Side-chain changes in a minibinder against TdcF

The target is the bacterial reactive intermediate deaminase TdcF.

Target sequence: MAGDDAVAPGSSPGPVPVEVPSLAKPGGHYSHACTGGGWVFVSGQLPIAPDGTRRVDASFEDQAAQVLANVREALLAAGSGVDRLVQVRVYVDDIANWPAFDGLYRQWVGSSRPARAVIPTGPLHFGLKVEMEATALL

Starting binder sequence: SEEEAEALMDATFEAIVTAPPKISKELEEARKKLLKLLAARGFNGGDEPFTEEELELAEKIVELINQ

The predicted pose of the binder on its target:
């Protein structure tokens, strides 16, 4: 037995940033997702295509679909999935878009019913219309 | 059946959200149309059966993806 048997020290691993190669690089000093304590935290996803295109000229429906795709990709890369969601927070620049988002969201989330908030924020980055963050179990 | 319709729509929506980067113009047009129809269902969409138009469009998208 080595005198510093690893069983006792360092038992709690620190947060693990998740690389999500199917998404554009993060636009700042953050990760698309981070895991810790049996949880996955997905950073707010904007309607940014995998090639980095900010889909500012796309319809709300297309922007929402891109956000939903991006959150799914981050969950999958972390070893989780949409069926593991515990909470989502959705940020819209105009509350009038909430019903349209909900129509798409319900198809995306399927039978799962995670906790949810939809918050009107005013302008989002780059003039984009929707952003979503999520928390899930591993 | 209603269960079959729900399964078809769930699978179709997952496919159009994760569609590959380069898709045919016909598939892109069908995708945009289905997104608009599903968005238009709004808050009460879960309580309503899918329309014939929605289901026919979902089947068309599946056929186009499998080409």
């Amino acid at each position: 037995m080595a005198g510093d048997d690893a069983v006792a020290p360092g038992s709690s691993p620190g947060p693990v940033p998740v690389e999500v190669p199917s998404l554009a690089k993060p636009g700042g000093h953050y990760s698309h997702a981070c895991t810790g304590g049996g949880w996955v935290f997905v950073s707010g996803q904007l309607p940014i295509a995998p090639d980095g295109t900010r889909r500012v000229d796309a319809s709300f429906e297309d922007q929402a679909a891109q956000v939903l795709a991006n959150v799914r990709e981050a969950l999958l890369a972390a070893g989780s999935g949409v069926d593991r969601l515990v909470q989502v927070r959705v940020y819209v620049d105009d509350i009038a878009n909430w019903p349209a988002f909900d129509g798409l969201y319900r198809q995306w989330v399927g039978s799962s019913r995670p906790a949810r908030a939809v918050i009107p924020t005013g302008p989002l980055h780059f003039g984009l219309k929707v952003e979503m963050e999520a928390t899930a179990l591993l | 059946s209603e269960e079959e319709a729900e399964a078809l729509m769930d699978a179709t929506f997952e496919a159009i959200v994760t569609a590959p980067p380069k898709i045919s113009k016909e598939l892109e047009e069908a995708r945009k149309k289905l997104l608009k129809l599903l968005a238009a269902r709004g808050f009460n969409g879960g309580d309503e059966p899918f329309t014939e138009e929605e289901l026919e469009l979902a089947e068309k998208i599946v056929e186009l993806i499998n080409q």

All structures and outcomes here are computed predictions, and none has been tested experimentally.

1. Binder phenylalanine 43 to alanine removes a helix 2 ring that lies against target Trp98, Pro99 and Asp102. Computed binding goes up, and this mutant becomes the incumbent. Ala43 only grazes Pro99, while in the binder's loop Asp47 gains a salt bridge to target Arg106 and Phe50 leaves target Gln107. Losing the ring may let the loop settle differently.

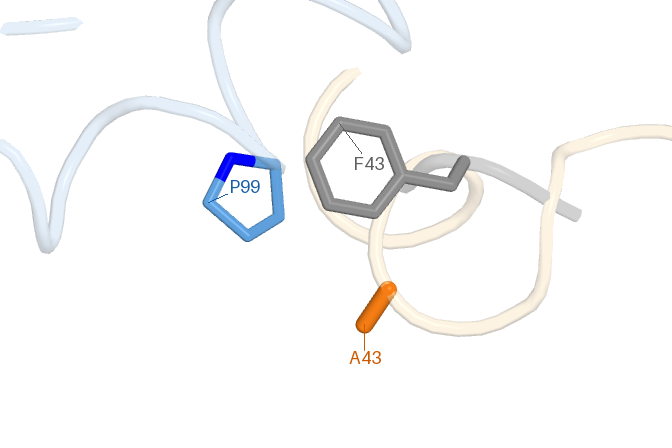
Phenylalanine 43 to alanine near target Pro99, with the old binder overlaid on the new pose (old side chain gray, new orange, target blue). Each close-up shows one of several predicted models, with close polar atoms joined by dashes; the text follows the consensus of the predictions, so the two can differ.

2. Glycine 42 to histidine adds a side chain where helix 2 brushes target Pro99 and Gly103. The mutant ranks lower and is dropped. His42 meets target Trp98, Pro99 and Asp102, hydrogen bonding to the last, but binder Ala39 loses target Glu61. As with Phe43, a ring on this patch may compromise the fit elsewhere.

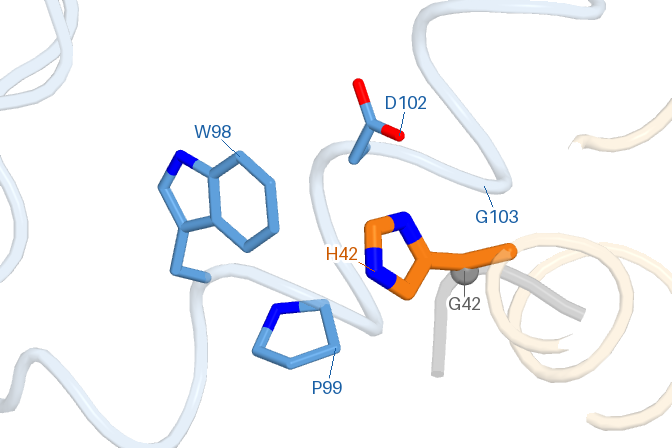
Glycine 42 to histidine, with target Trp98, Pro99, Asp102 and Gly103.

3. Phenylalanine 13 to lysine comes with lysine 32 to tyrosine. Phe13, on helix 1, rests against target Leu104, Gln107 and Trp108, while Lys32, on helix 2, just reaches target Asp62. Computed binding falls sharply, so the incumbent stays. No reliable pose emerges, plausibly because a charge suits the leucine and tryptophan surface poorly, though neither change is isolated.

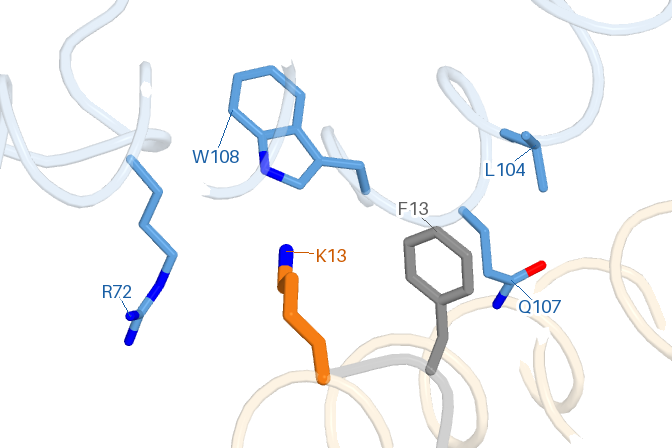
Phenylalanine 13 to lysine, overlaid on the incumbent's pose, with target Leu104, Gln107 and Trp108.

4. Valine 17 to threonine alters a light helix 1 contact with target Ala65 and Ala69, and alanine 39 to glutamine alters helix 2 where it meets target Glu61, Ala100 and Leu104. The pair is predicted to be very damaging and is discarded. The binder cannot be placed confidently. Both changes bring polar groups to largely nonpolar contacts, and glutamine may also be too long.

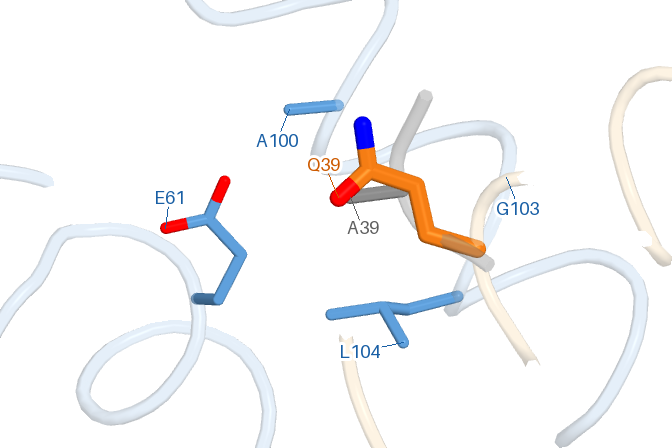
Alanine 39 to glutamine, with target Glu61, Ala100, Gly103 and Leu104.

5. This mutant combines glutamate 14 to aspartate, valine 17 to methionine, arginine 31 to leucine and leucine 38 to arginine. Glu14 and Arg31 form salt bridges with target Arg72 and Asp62 respectively; Val17 skims target Ala65 and Ala69, and Leu38 skims target Gly103, Leu104 and Gln107. It ranks far below the incumbent. With no dependable pose, lost charge pairing is only one possible cause.

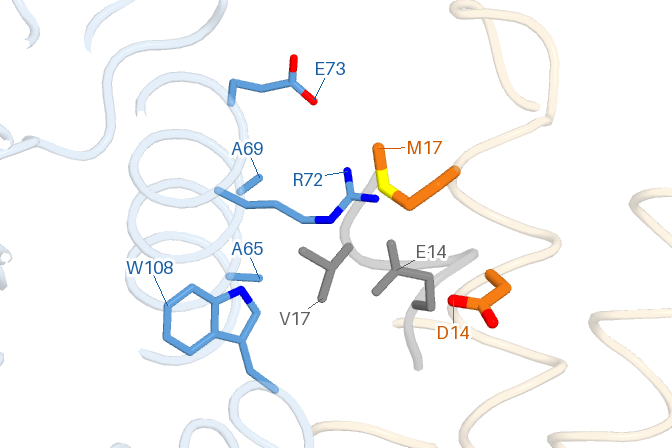
Valine 17 to methionine and glutamate 14 to aspartate, overlaid on the incumbent's pose, with target Ala65, Ala69 and Arg72.

6. Phenylalanine 13 to tyrosine and glutamate 14 to aspartate alter the contacts with target Trp108 and Arg72. Alongside them, leucine 35 to arginine replaces helix 2 packing against target Asp62 and Ala65, and aspartate 47 to leucine removes the partner of target Arg106. The mutant is predicted to bind far more weakly and is dropped. Its placement is uncertain, perhaps because packing and salt bridges are disturbed together.

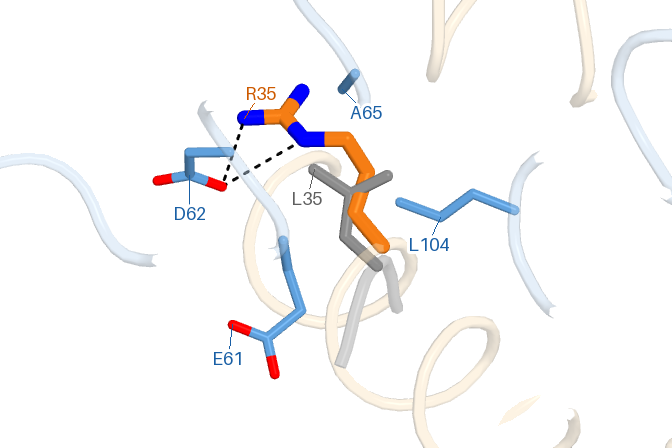
Leucine 35 to arginine, with target Glu61, Asp62, Ala65 and Leu104.

7. Next come methionine 9 to arginine, glutamate 14 to arginine, leucine 35 to phenylalanine and aspartate 47 to serine. Met9 grazes target Gln107, Leu35 covers target Asp62 and Ala65, and the two acids pair with target Arg72 and Arg106. Computed binding drops steeply, and nothing is kept. There is no trustworthy pose, but adding positive charge near the target's arginines is a likely liability.

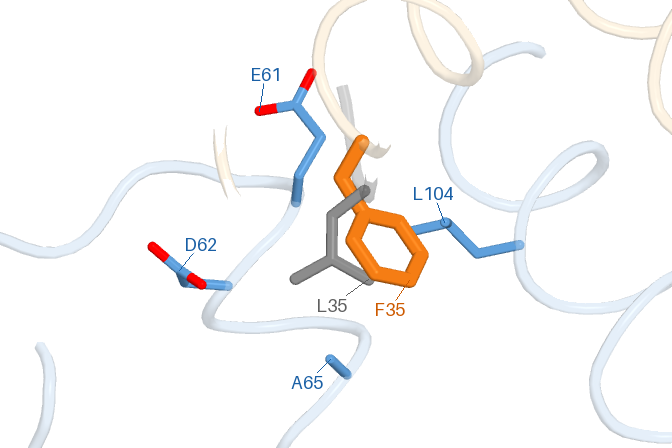
Leucine 35 to phenylalanine, overlaid on the incumbent's pose, with target Glu61, Asp62 and Ala65.

8. Phenylalanine 13 to tyrosine, alone, adds a hydroxyl to the ring lying against target Leu104, Gln107 and Trp108. This is predicted to diminish binding greatly, so Phe13 stays. Tyr13 keeps Gln107 and Trp108 but loses Leu104, suggesting that this nonpolar site cannot accommodate the hydroxyl. That change could by itself account for mutant 6.

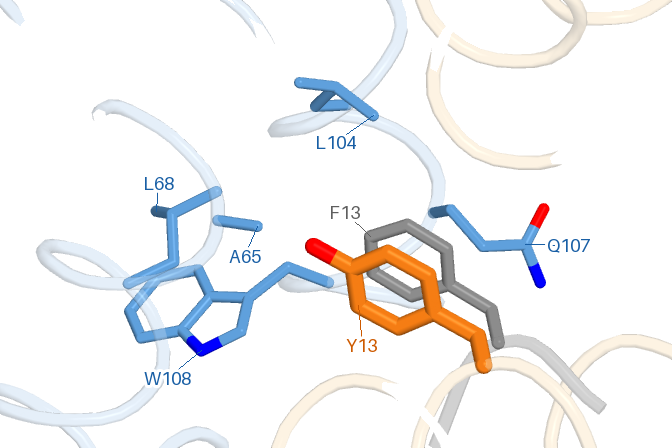
Phenylalanine 13 to tyrosine, with target Leu68, Leu104, Gln107 and Trp108.

9. Glutamate 14 to asparagine neutralizes the partner of target Arg72, and proline 21 to glutamate changes a loop residue with no persistent contact. The mutant ranks higher and becomes the incumbent. Asn14 hydrogen bonds to Arg72, so that salt bridge appears dispensable, while Glu21 sits near the like-charged target Asp51. These contacts do not explain the gain.

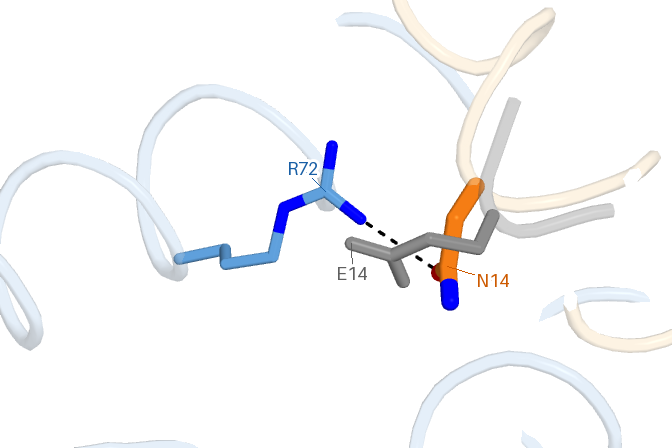
Glutamate 14 to asparagine, with target Arg72.

10. Phenylalanine 13 to tryptophan enlarges the ring against target Leu104 and Trp108, and arginine 31 to histidine replaces the partner of target Asp62. Leucine 38 to methionine and glycine 46 to tryptophan alter light contacts around target Gln107 and Arg106 respectively. The set is predicted to be severely damaging and is discarded. Excess bulk is a reasonable guess, but the pose is too uncertain to tell.

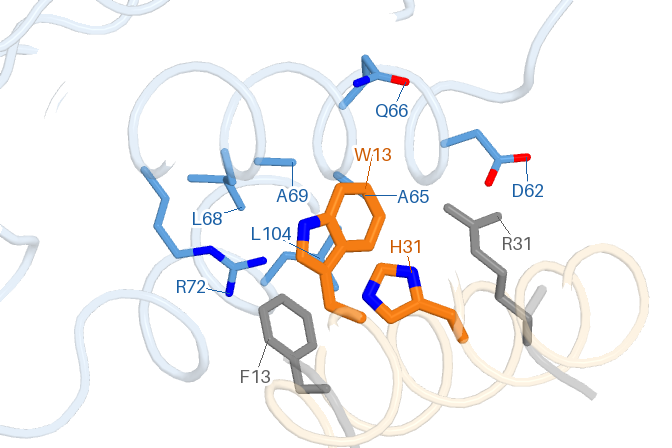
Phenylalanine 13 to tryptophan and arginine 31 to histidine, overlaid on the incumbent's pose, with target Asp62, Leu68 and Leu104.

11. Helix 2 takes lysine 32 to tyrosine, leucine 35 to phenylalanine, leucine 38 to phenylalanine and alanine 39 to leucine. Lys32 and Leu38 touch the target lightly, Leu35 sits on target Ala65, and Ala39 on target Ala100 and Leu104. Computed binding goes far down, leaving the incumbent in place. No convincing pose is found; the larger side chains may hold the helix off the target.

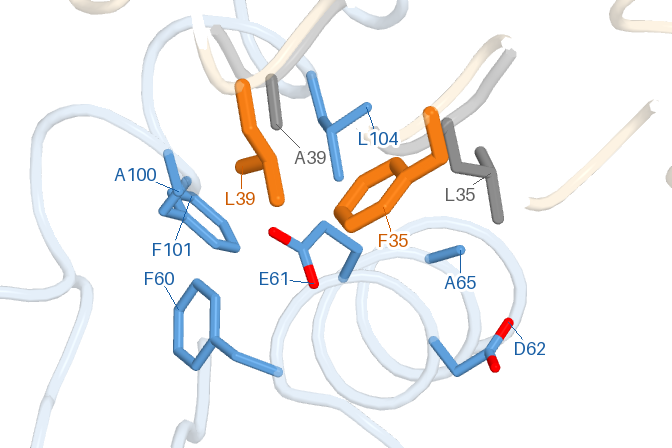
Alanine 39 to leucine and leucine 35 to phenylalanine, overlaid on the incumbent's pose, with target Ala65, Ala100 and Leu104.

12. On helix 1, aspartate 10 to serine changes a residue grazing target Gln107, and valine 17 to isoleucine extends one resting on target Ala65 and Ala69. The mutant is predicted to bind more tightly, and both changes are kept. Ser10 has no stable contact, whereas Ile17 also reaches target Leu68, and binder Leu38 and Phe50 settle against Gln107. The extra methyl group may fill a gap, although its effect is not isolated.

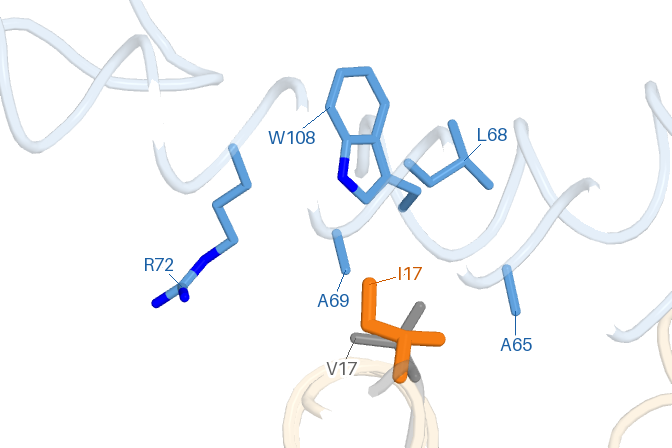
Valine 17 to isoleucine, with target Ala65, Leu68 and Ala69.

13. Alanine 43 to lysine lengthens a side chain that just reaches target Pro99. Computed binding is essentially unchanged, and the incumbent stays. Lys43 touches Pro99 just as lightly, and its charge probably remains in solvent.

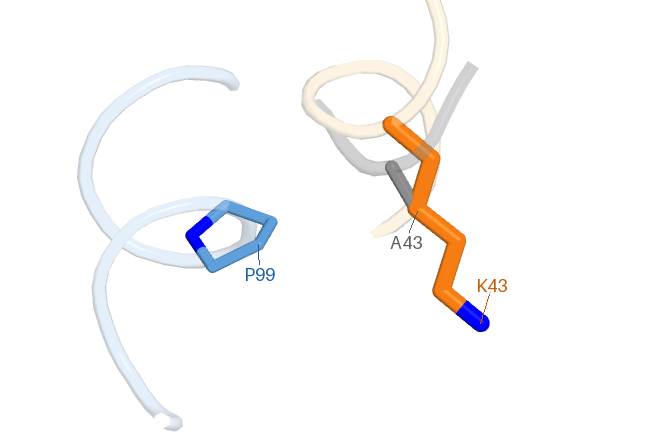
Alanine 43 to lysine, with target Pro99.

14. Phenylalanine 13 to tyrosine joins asparagine 14 to phenylalanine, arginine 31 to glycine and leucine 38 to isoleucine. Phe13 lies on target Leu104, Gln107 and Trp108; Asn14 brushes Trp108, Arg31 pairs with target Asp62, and Leu38 meets Gln107. The mutant ranks much lower and is dropped. Tyr13 keeps Trp108 and hydrogen bonds to target Arg72, but again loses Leu104, which Ile38 now contacts. Phe14 and Gly31 find no lasting partner, and binder Ile17 loses its packing, suggesting that helix 1 is displaced.

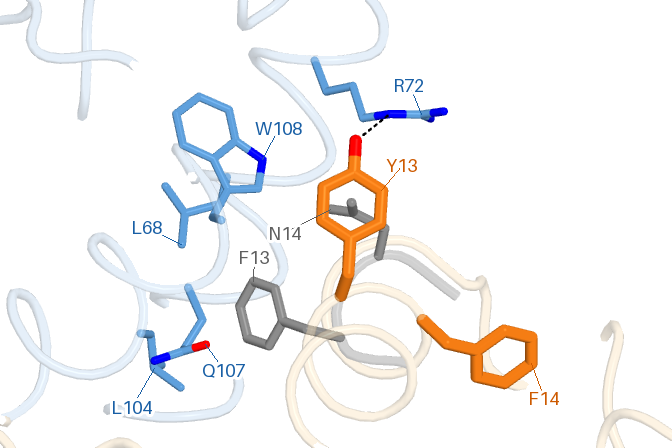
Phenylalanine 13 to tyrosine and asparagine 14 to phenylalanine, with target Arg72, Leu104 and Trp108.

15. Phenylalanine 13 to aspartate and alanine 39 to glycine change residues that contact target Leu104 from different helices. Together they are predicted to diminish binding severely, and neither is kept. The pose is unresolved. A carboxylate probably suits the nonpolar site poorly, and glycine may cost both packing and helix stability.

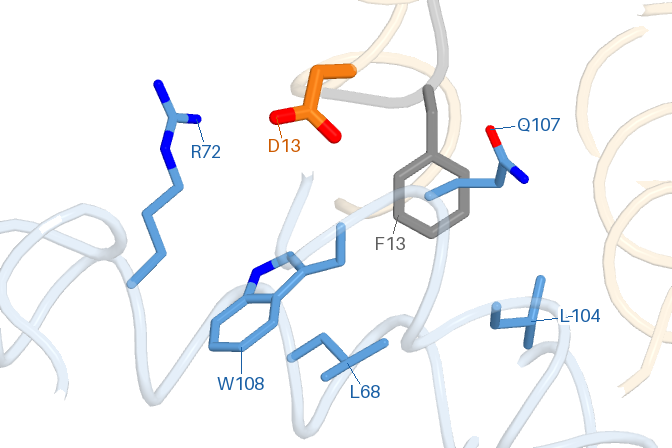
Phenylalanine 13 to aspartate, with target Leu68, Leu104, Gln107 and Trp108.

16. Glutamate 29 to lysine and alanine 30 to leucine alter helix 2 positions without steady contacts. With them, leucine 35 to tyrosine replaces packing on target Ala65 and Leu104, and alanine 43 to lysine revisits target Pro99. The combination is predicted to be advantageous and becomes the incumbent. Tyr35 spans target Glu61, Asp62 and Ala65, Lys43 rests on Pro99, and Lys29 and Leu30 stay clear. Binder Met9 now packs against target Gln107, whose backbone hydrogen bonds to binder Ser10 and Asn14, while Ile17 loses target Ala65 and Ala39 loses target Leu104. Tyrosine may suit this polar edge, but no single change can be credited, and Lys43 alone is neutral.

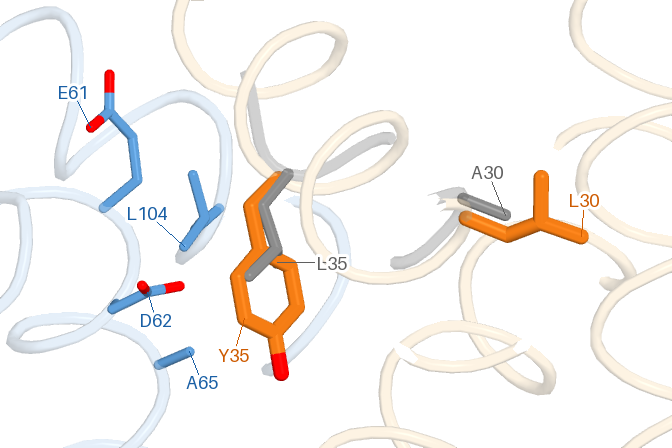
Leucine 35 to tyrosine and alanine 30 to leucine, with target Glu61, Asp62, Ala65 and Leu104.

Mutant 16 is the best design overall, ranking far above the start with a confidently predicted interface. It carries Ser10, Asn14, Ile17, Glu21, Lys29, Leu30, Tyr35 and Lys43.

Final binder sequence: SEEEAEALMSATFNAIITAPEKISKELEKLRKKLYKLLAARGKNGGDEPFTEEELELAEKIVELINQ

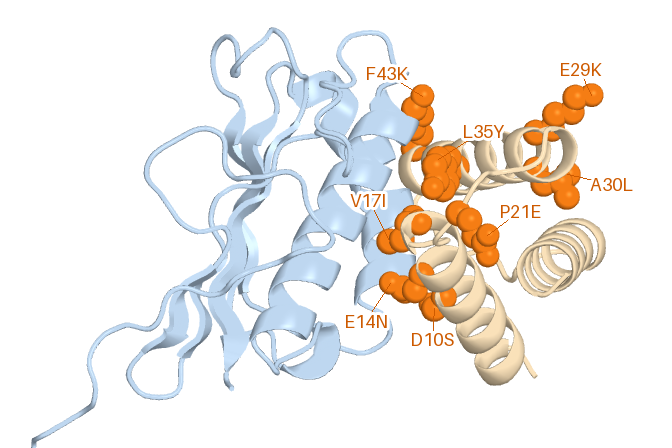
The final complex, with the target pale blue, the binder pale orange and side chains that differ from the start as orange spheres.

Against TdcF, the predictions favor a closely fitted nonpolar center: binder Phe13 on target Leu68, Leu104, Gln107 and Trp108, with Ile17 on target Leu68 and Ala69. Every mutant replacing Phe13 ranks far lower, even when a hydroxyl is the only difference. On helix 2 they favor tyrosine at 35, leucine at 38 and a small alanine at 39, although that evidence comes from combined changes.

Around this center, the favored design has small neutral polar residues at 10 and 14 bonding to the target backbone at Gln107, Lys32 pairing with target Asp62, and Asp47 pairing with target Arg106, which also bonds to the backbone of binder Gly45 and Gly46. The predictions argue against rings at binder positions 42 and 43 and, less directly, against charge or much added bulk in the nonpolar center.